# Fitting a helical minibinder to a mycobacterial PPE domain

How can a small protein cover a long strip of oily helical surface while satisfying the polar groups scattered along it? Nonpolar side chains must match the shape of the surface, and any polar group that loses its water needs a partner in return. This is the problem posed by our target, a PPE domain-containing protein from Mycobacterium haemophilum.

Target sequence: MQDSAAEWRALSQCLIEAARIIARVLAKLEVGWQGEAAQRLVTTVKPFMRWLSRASGIANDTADRILTVKAAYETALNAMTPLHELQRLANEKAKLVGDNFGGINAAAIAENETTYQGHKIKNGTARLDYVRTARETTEQAYLFPDAPTIISYIRRY

Starting binder, 86 residues: MIEDWLSEVGKIFNRHSSSRRSKIRSFIKKQIYRILKILAKELLELSGDKFDSKIKKAYEKLISLPSSTKIKDYLKPFEEFTDSVS

Here is the predicted structure of the unmutated complex.
């Protein structure tokens, strides 16, 4: 997930840089004014500038959403009872059962089972909260728009 | 456990799957190259420098870059070309 977000950030940065370079070229044309052909070129390229801006924003938002899902995963993982604690409870129960002469350990066994089930419920809840967050975060993601058609306005000459 | 929630993330990311991201990146790169080549050609024509051998060589270098060229590696020669015609 971290590498995927970085790739979307890199795409966003490339689009910003392309837009900045194109904007500098258009500004030179506007200041230098070389007639109607230069003005037509500026007018024709502006929709591409807007598209680049939007595409960069969407790429950056996609990266943000990937990192939000990663943070939700880490939150869920940190809320879960680790495997070694579950194993400790299982080992403790095995000892209590093995030494249960005359039912002497019945209360301790019941307490161990209650603790274990509490951890299972907590872990299940943490997993469901992660899935809900991941679903909500990614369902609101924007779709990339089609680029404007520009070739019809720019002569080949 | 973890596999279940990764499966749900995979379903949600279907719109932005790894394959779709690669197709989007390729499409965007293609459009950027097309517009930059158009701009370079129009600047060359508008500048009146189309017979300057240095400027013409820079233009030909720019338009000959392979489609596999990274966006950053295309932008640098383009900026150099636009600076040369101003």
């Amino acid at each position: 997930m971290q590498d995927s977000a970085a790739e979307w950030r890199a795409l966003s940065q490339c689009l910003i840089e392309a837009a900045r370079i194109i904007a500098r070229v258009l500004a030179k044309l506007e200041v230098g004014w070389q007639g109607e052909a230069a003005q037509r070129l500026v007018t024709t390229v502006k929709p591409f500038m807007r598209w680049l801006s939007r595409a960069s924003g969407i790429a950056n938002d996609t990266a943000d959403r990937i990192l939000t899902v990663k943070a939700a995963y880490e939150t869920a993982l940190n809320a879960m009872t680790p495997l070694h604690e579950l194993q400790r409870l299982a080992n403790e129960k095995a000892k209590l059962v093995g030494d249960n002469f005359g039912g002497i350990n019945a209360a301790a066994i019941a307490e161990n089972e209650t603790t274990y089930q509490g951890h299972k419920i907590k872990n299940g809840t943490a997993r469901l909260d992660y899935v809900r967050t991941a679903r909500e975060t990614t369902e609101q993601a924007y779709l990339f728009p089609d680029a404007p058609t520009i070739i019809s306005y720019i002569r080949r000459y | 456990m973890i596999e279940d929630w990764l499966s749900e993330v995979g379903k949600i990311f279907n719109r932005h799957s790894s394959s779709r991201r690669s197709k989007i990146r390729s499409f965007i790169k293609k459009q950027i190259y097309r517009i930059l080549k158009i701009l370079a050609k129009e600047l060359l024509e508008l500048s009146g420098d189309k017979f300057d051998s240095k400027i013409k060589k820079a233009y030909e270098k720019l338009i000959s870059l392979p489609s596999s060229t990274k966006i950053k590696d295309y932008l640098k020669p383009f900026e150099e070309f636009t600076d040369s015609v101003s």

All structures and binding effects described here come from computation, and none from measurement.

The binder's long first helix runs along the target, from Trp5 near the target's Arg127 to Leu46 near the target's Ala38. Its third helix lies against the target's stretch from Cys14 to Lys28. Each step makes substitutions in the binder and compares the result with the best design so far.

## Step 1: Leu39Tyr + Lys72Tyr

Leu39, in the first helix, rests against the target's Ile22 and Leu41. Lys72, in the third, has no lasting contact. With both replaced by tyrosine, the binder's predicted grip is loosened, and the starting design stays.

Tyr39 keeps the target's Leu41 but trades Ile22 for Val25 and Leu29, while Tyr72 reaches the target's Glu17 and Ile21. New contacts need not mean a better fit. The rigid ring may suit position 39 poorly, though either substitution could be responsible.

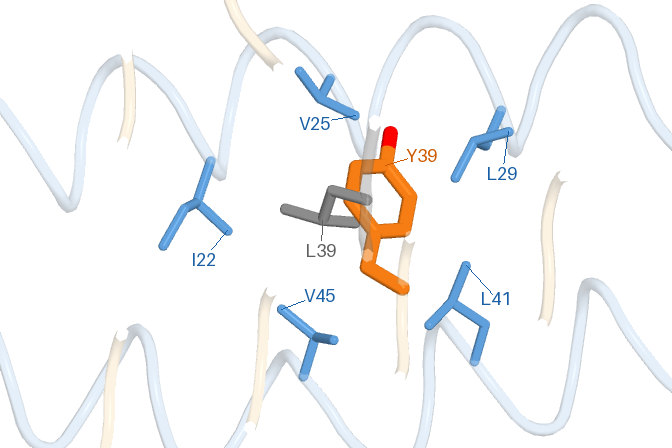
Leu39Tyr near the target's Ile22, Val25, Leu29, Leu41 and Val45, with the old side chain gray, the new one orange and target residues blue. The close-ups each come from a single predicted structure, whose polar contacts are dashed; some don't hold up in repeat predictions, and the text doesn't count them.

## Step 2: Asp4Val

Asp4, near the start of the first helix, makes no regular contact with the target. The variant's computed grip is looser than before, and it is set aside.

Val4 finds no partner either, so local contacts do not explain the loss. One possibility is the helix itself: aspartate is favorable near a helix's amino end, whereas beta-branched valine is a modest helix former.

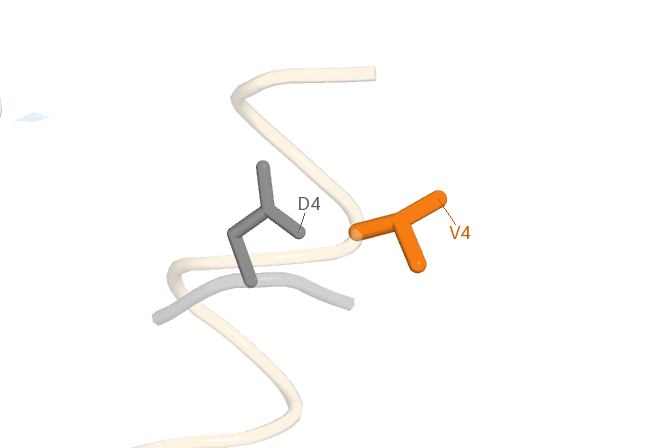
Asp4Val, with the old binder laid onto the new pose and no target residue close enough to draw.

## Step 3: Arg21Lys

Arg21, in the first helix, lies against the target's Glu7 and Trp8, forming a salt bridge with Glu7 and a hydrogen bond to Ser4. Modeling suggests that with lysine the binder roughly retains its affinity. The substitution is not kept.

Lys21 loses the hydrogen bond but preserves the rest. A long, positively charged side chain appears sufficient here.

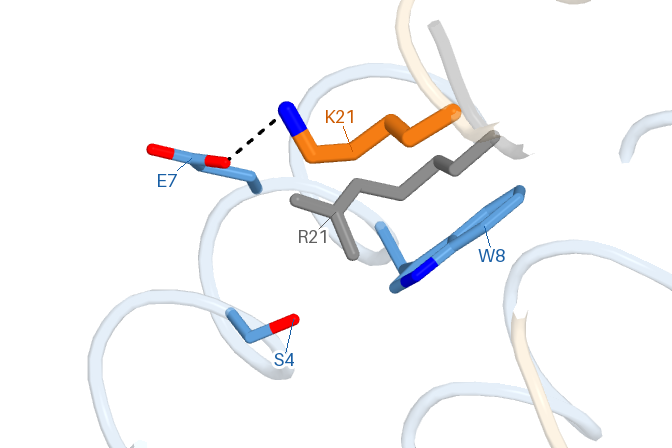
Arg21Lys beside the target's Ser4, Glu7 and Trp8.

## Step 4: Arg25Asp

One turn along, Arg25 only grazes the target's Glu7 and Leu11. On this prediction, reversing its charge would make binding little different, so arginine stays.

Asp25 merely brushes the target's Leu11. The position is probably too peripheral in this design for its charge to count for much.

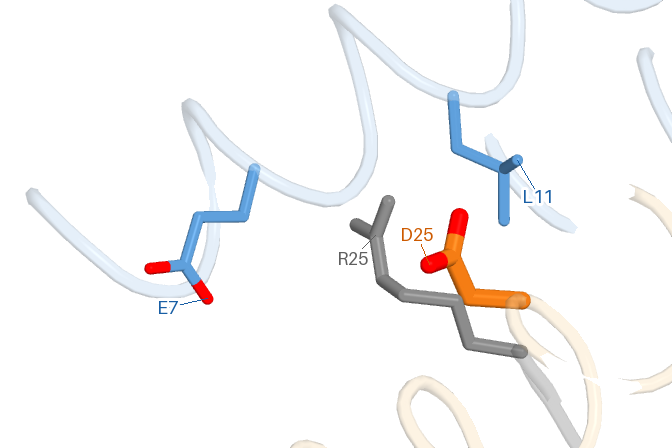
Arg25Asp with the target's Glu7 and Leu11.

## Step 5: His16Ile

His16, also in the first helix, has no persistent partner on the target. Isoleucine is predicted to leave the binder about equally potent, and is not adopted.

Ile16 makes no lasting contact either. A hydrophobic side chain presumably adds little when it has no surface to cover.

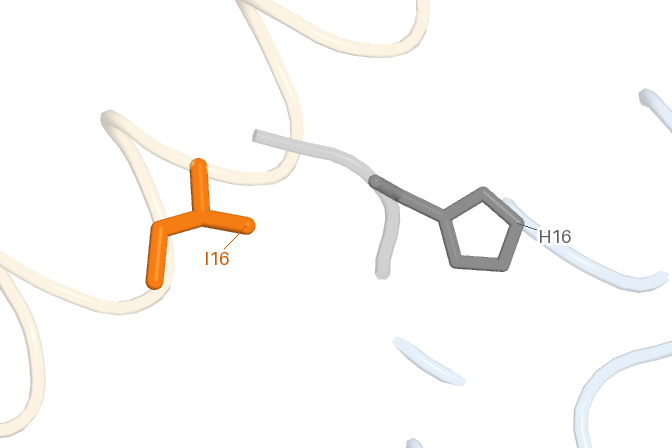
His16Ile, with the old binder superposed on the new pose and no target residue near enough to show.

## Step 6: Leu75Trp + Phe78Trp

In the third helix, Leu75 touches the target's Glu17, Ala18 and Ile21, and Phe78 touches its Ile21 and Val25. With tryptophan at both positions, the modeled hold loosens, and the pair is dropped.

Trp78 keeps the same partners, but Trp75 loses the target's Glu17, and the salt bridge from binder Glu79 to target Arg24 disappears. The bulkier rings may keep the helices from settling together, although their separate effects are unknown.

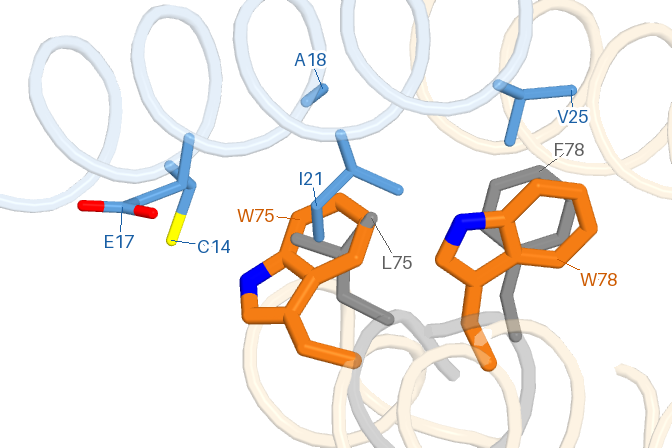
Leu75Trp + Phe78Trp against the target's Cys14, Glu17, Ala18, Ile21 and Val25.

## Step 7: Leu39Lys

Here lysine replaces the leucine that sits against the target's Ile22 and Leu41. The binder's predicted grip is greatly loosened, and Leu39 stays.

The variant cannot be placed reliably on the target, so there are no new contacts to read. The likely cause is the cost of stripping water from a charge among hydrocarbon side chains.

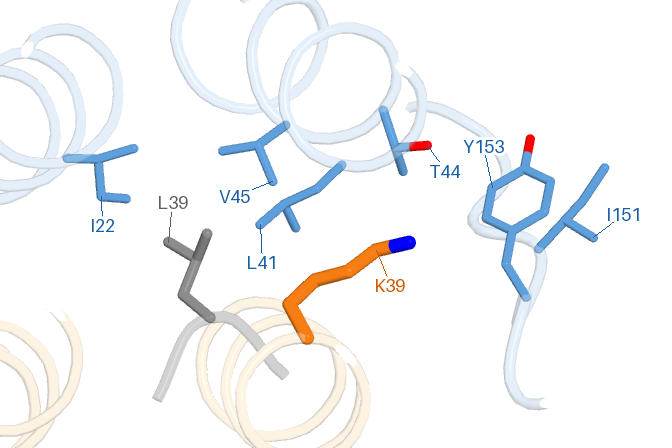
Leu39Lys with the target's Ile22, Leu41, Thr44, Val45, Ile151 and Tyr153.

## Step 8: Ser17Asp

Ser17, in the first helix, makes no sustained contact with the target. The aspartate variant's computed grip is tighter than before, and it becomes the best design so far.

Asp17 forms hydrogen bonds to the target's Ser4 and Trp8. Its carboxylate reaches farther than a serine hydroxyl and can accept bonds from both the target's hydroxyl and its indole NH, which plausibly explains the gain. The improvement comes even though binder Arg21 loses its salt bridge to target Glu7.

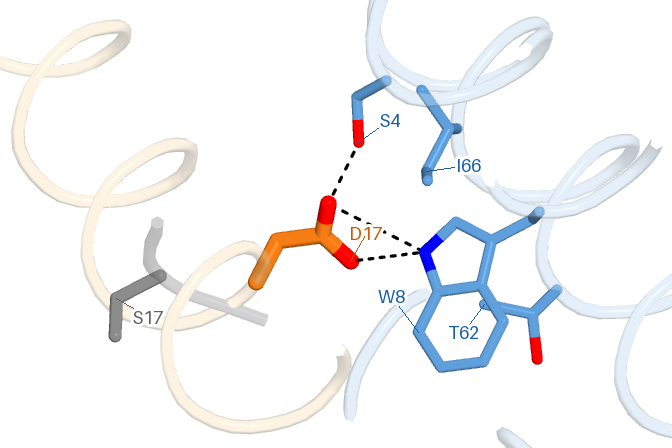
Ser17Asp near the target's Ser4, Trp8, Thr62 and Ile66, with the old binder laid onto the new pose.

## Step 9: Ile32Val + Leu39Met

In the Asp17 design, the first helix's Ile32 meets the target's Leu52, and Leu39 meets its Val25 and Leu41. Modeling suggests that with this pair the binder loses affinity, so neither is carried forward.

The shorter Val32 only skims the target's Ala18, Phe48 and Leu52. Met39 touches the target's Ile22 and Val25 but leaves Leu41. Both substitutions are nonpolar, so a poorer fit in shape at either position is the likely cost.

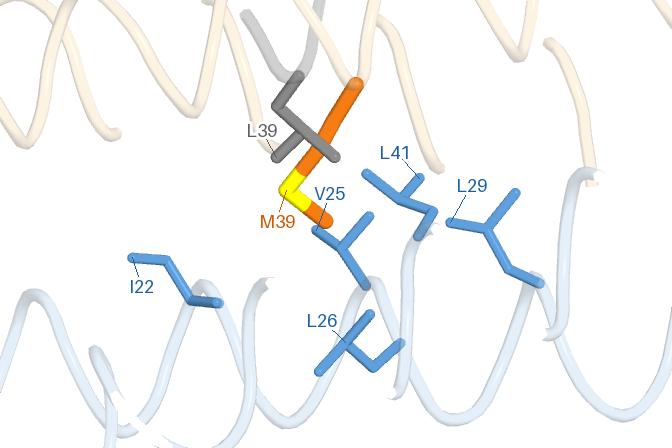
Leu39Met among the target's Ile22, Val25, Leu26, Leu29 and Leu41.

## Step 10: Val9Lys + Ile28Leu

Within the first helix, Val9 leans on the target's Tyr130, and Ile28 sits among its Leu15, Trp51 and Phe144. On this prediction, the pair would make binding much stronger. Both join Asp17 in the best design so far.

Leu28 keeps the old partners and adds the target's Leu11, while Lys9 has only a glancing contact with Tyr130. Elsewhere, binder Leu6, Asp17 and Phe27 pick up the target's Ala76, Tyr142 and Pro145, respectively. Leucine branches farther from the backbone than isoleucine and may fill this hollow better, and both new residues favor helices. Neither is tested alone, so the credit belongs to the pair.

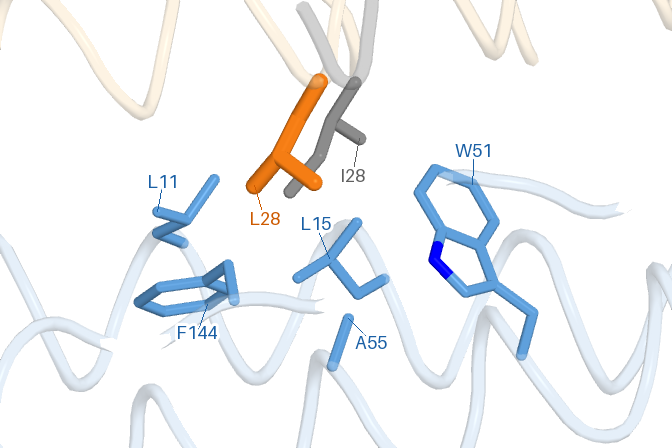
Ile28Leu among the target's Leu11, Leu15, Trp51, Ala55 and Phe144.

## Step 11: Glu79Asp

Glu79, in the third helix, touches the target's Ile21 and forms a salt bridge with its Arg24. Shortening it to aspartate is expected to leave the binder about equally potent, and glutamate stays.

Asp79 maintains both interactions. The target's flexible arginine can probably accommodate an acid of either length.

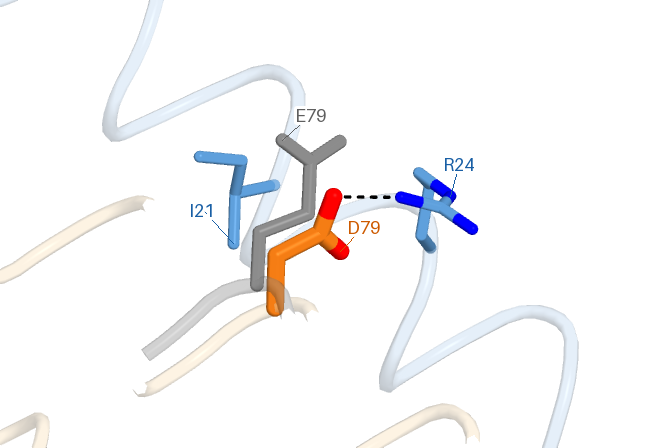
Glu79Asp beside the target's Ile21 and Arg24.

## Step 12: Leu46Asp

At the far end of the first helix, Leu46 nestles among the target's Trp33, Ala37, Ala38 and Leu41. With aspartate there, the modeled hold loosens sharply, and the variant is discarded.

Asp46 touches and hydrogen-bonds to the target's Trp33 but loses the other partners. The pose shifts, and at the opposite end binder Ile2 and Leu6 lose contacts. A hydrogen bond apparently cannot repay the cost of putting a charge into this nonpolar patch.

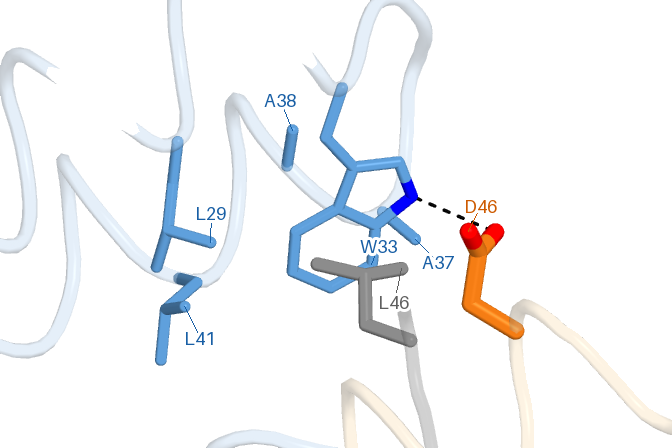
Leu46Asp with the target's Leu29, Trp33, Ala37, Ala38 and Leu41.

## Step 13: Leu39Gln

In the best design so far, Leu39 contacts the target's Val45. When it becomes glutamine, the binder's predicted grip is greatly loosened, so leucine remains.

As with lysine, no trustworthy placement emerges. Glutamine is neutral and near leucine in size, which suggests that polarity is costly here even without a charge.

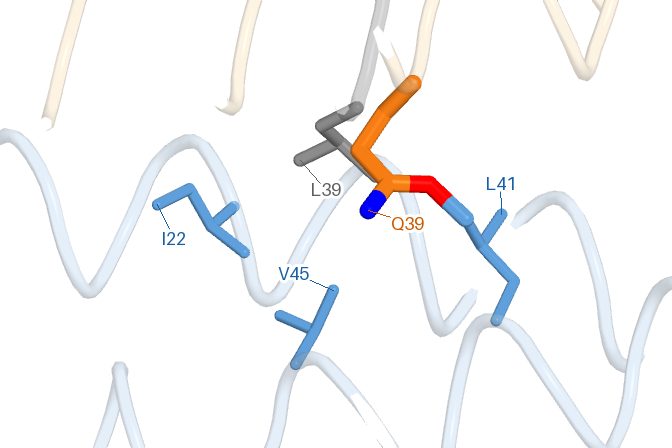
Leu39Gln near the target's Ile22, Leu41 and Val45.

## Step 14: Leu6Phe + Glu79Asp

Leu6, early in the first helix, fits among the target's Tyr73, Ala76, Leu77 and Tyr130, while Glu79 pairs with the target's Arg24. The variant's computed grip is far looser than before, and it is not kept.

Phe6 retains only the target's tyrosines, and binder Phe13 loses the target's Val69 and Thr138. Asp79 keeps its salt bridge but sits near the like-charged target Glu17. Since Glu79Asp alone changes little, the phenylalanine is the likelier cause, perhaps because its ring disturbs the seating of the helix.

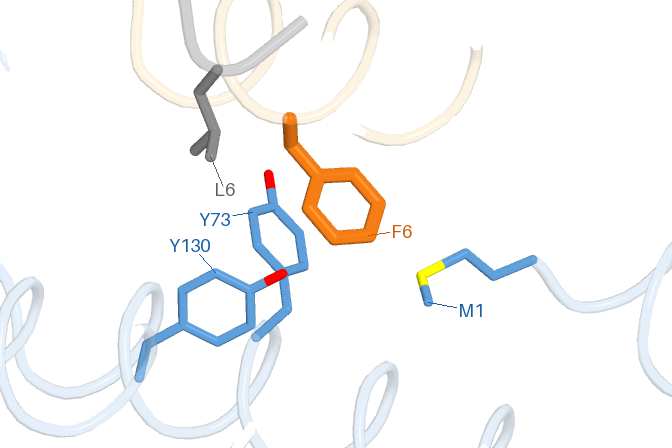
Leu6Phe with the target's Met1, Tyr73 and Tyr130, the old binder laid onto the new pose.

## Step 15: Asp4Val + Leu6Phe

This step combines the substitution at Leu6, in its hydrophobic niche, with one at Asp4, which has no steady partner. Modeling suggests that the binder loses a great deal of affinity, and the pair is dropped.

Val4 remains out of contact, and Phe6 keeps only the target's Tyr130. Binder Met1 and Ile2 lose the target's Leu83 and Asn123, respectively, as though this end of the helix sits less snugly. Asp4Val is also unfavorable alone in the starting design, so both may contribute.

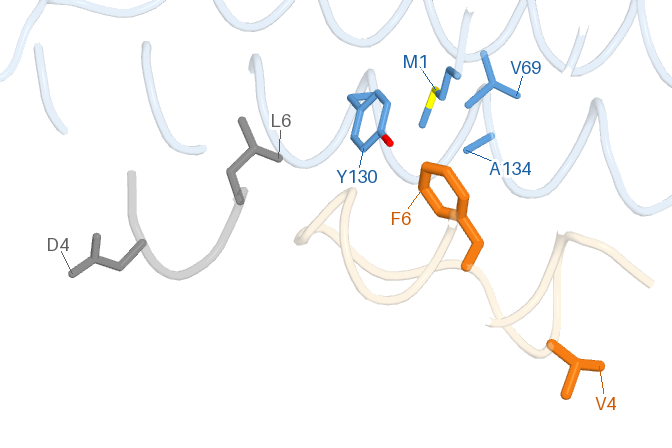
Asp4Val + Leu6Phe with the target's Met1, Val69, Tyr130 and Ala134, the old binder superposed on the new pose.

## Step 16: Leu6Phe + Ile38Asp

Phenylalanine again replaces Leu6, while aspartate replaces Ile38, a first-helix residue that just brushes the target's Ile150. On this prediction, binding would be weaker, and the best design so far stands.

Phe6 now keeps all of leucine's partners, adds the target's Met80 and Arg127, and makes a backbone hydrogen bond with its Tyr73. Asp38 has no lasting contact. Farther along, binder Asp17 loses the target's Tyr142, and binder Arg21 loses its bond to the target's Ser4. The ring can evidently fit, but perhaps at a cost elsewhere, and Asp38 may share the responsibility.

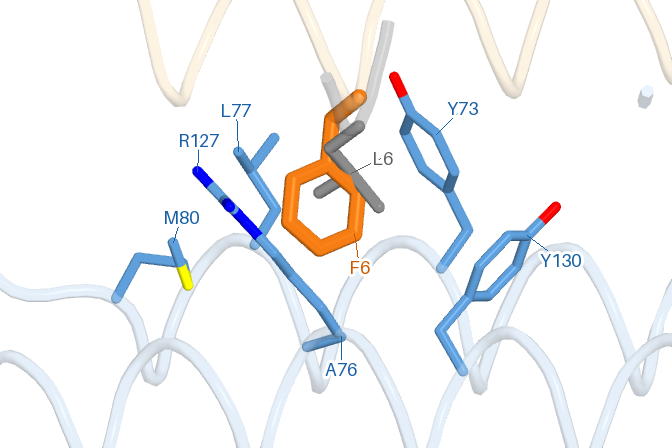
Leu6Phe among the target's Tyr73, Ala76, Leu77, Met80, Arg127 and Tyr130.

## The resulting design

The best design overall is that of step 10, carrying Val9Lys + Ser17Asp + Ile28Leu. It is predicted to bind far better than the starting design, and its interface is modeled with confidence.

Final binder: MIEDWLSEKGKIFNRHDSSRRSKIRSFLKKQIYRILKILAKELLELSGDKFDSKIKKAYEKLISLPSSTKIKDYLKPFEEFTDSVS

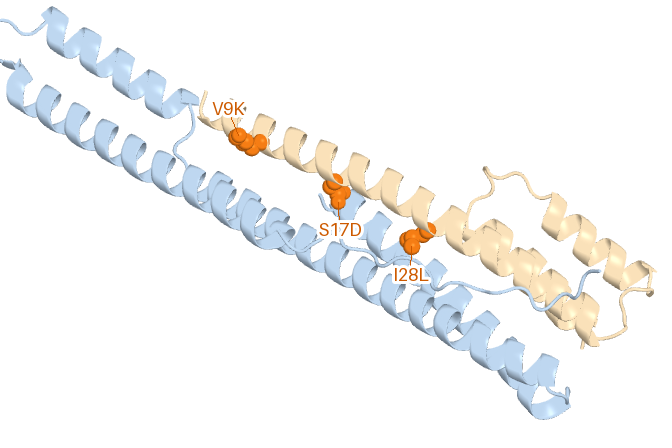
The whole final complex, with the target pale blue, the binder pale orange and the side chains that differ from the start as orange spheres.

## What this target wants from a binder

The predictions favor a long helix with well-fitted aliphatic side chains at binder positions 6, 28, 32, 39 and 46. Leu6 fills the niche by the target's Tyr73 and Tyr130. Leu28, favored together with Lys9, covers the target's Leu11, Leu15, Trp51 and Phe144, and Ile32 meets its Trp51 and Leu52. Leu39 and Leu46 cover the nonpolar stretch around the target's Val45 and Trp33. The binder's Trp5, Phe13, Ile24, Ile35 and Leu43 extend this face, though they are never varied, and Leu75 and Phe78 add contact from the third helix.

Polar groups are favored where partners await them. The clearest case is binder Asp17, which in the final model hydrogen-bonds to the target's Ser4, Trp8 and Tyr142. Either arginine or lysine serves at binder position 21, and either acid at 79. Positions 16 and 25 tolerate the substitutions tried in the starting design.

The predictions argue most strongly against polar or charged side chains at 39 and an acid at 46. They also disfavor valine at 4, even though it lies outside the interface. From combined substitutions only, they discourage phenylalanine at 6, valine at 32, tyrosine or methionine at 39, and tryptophans at 75 and 78. On this surface, the models reward matching shape and polarity more than added bulk.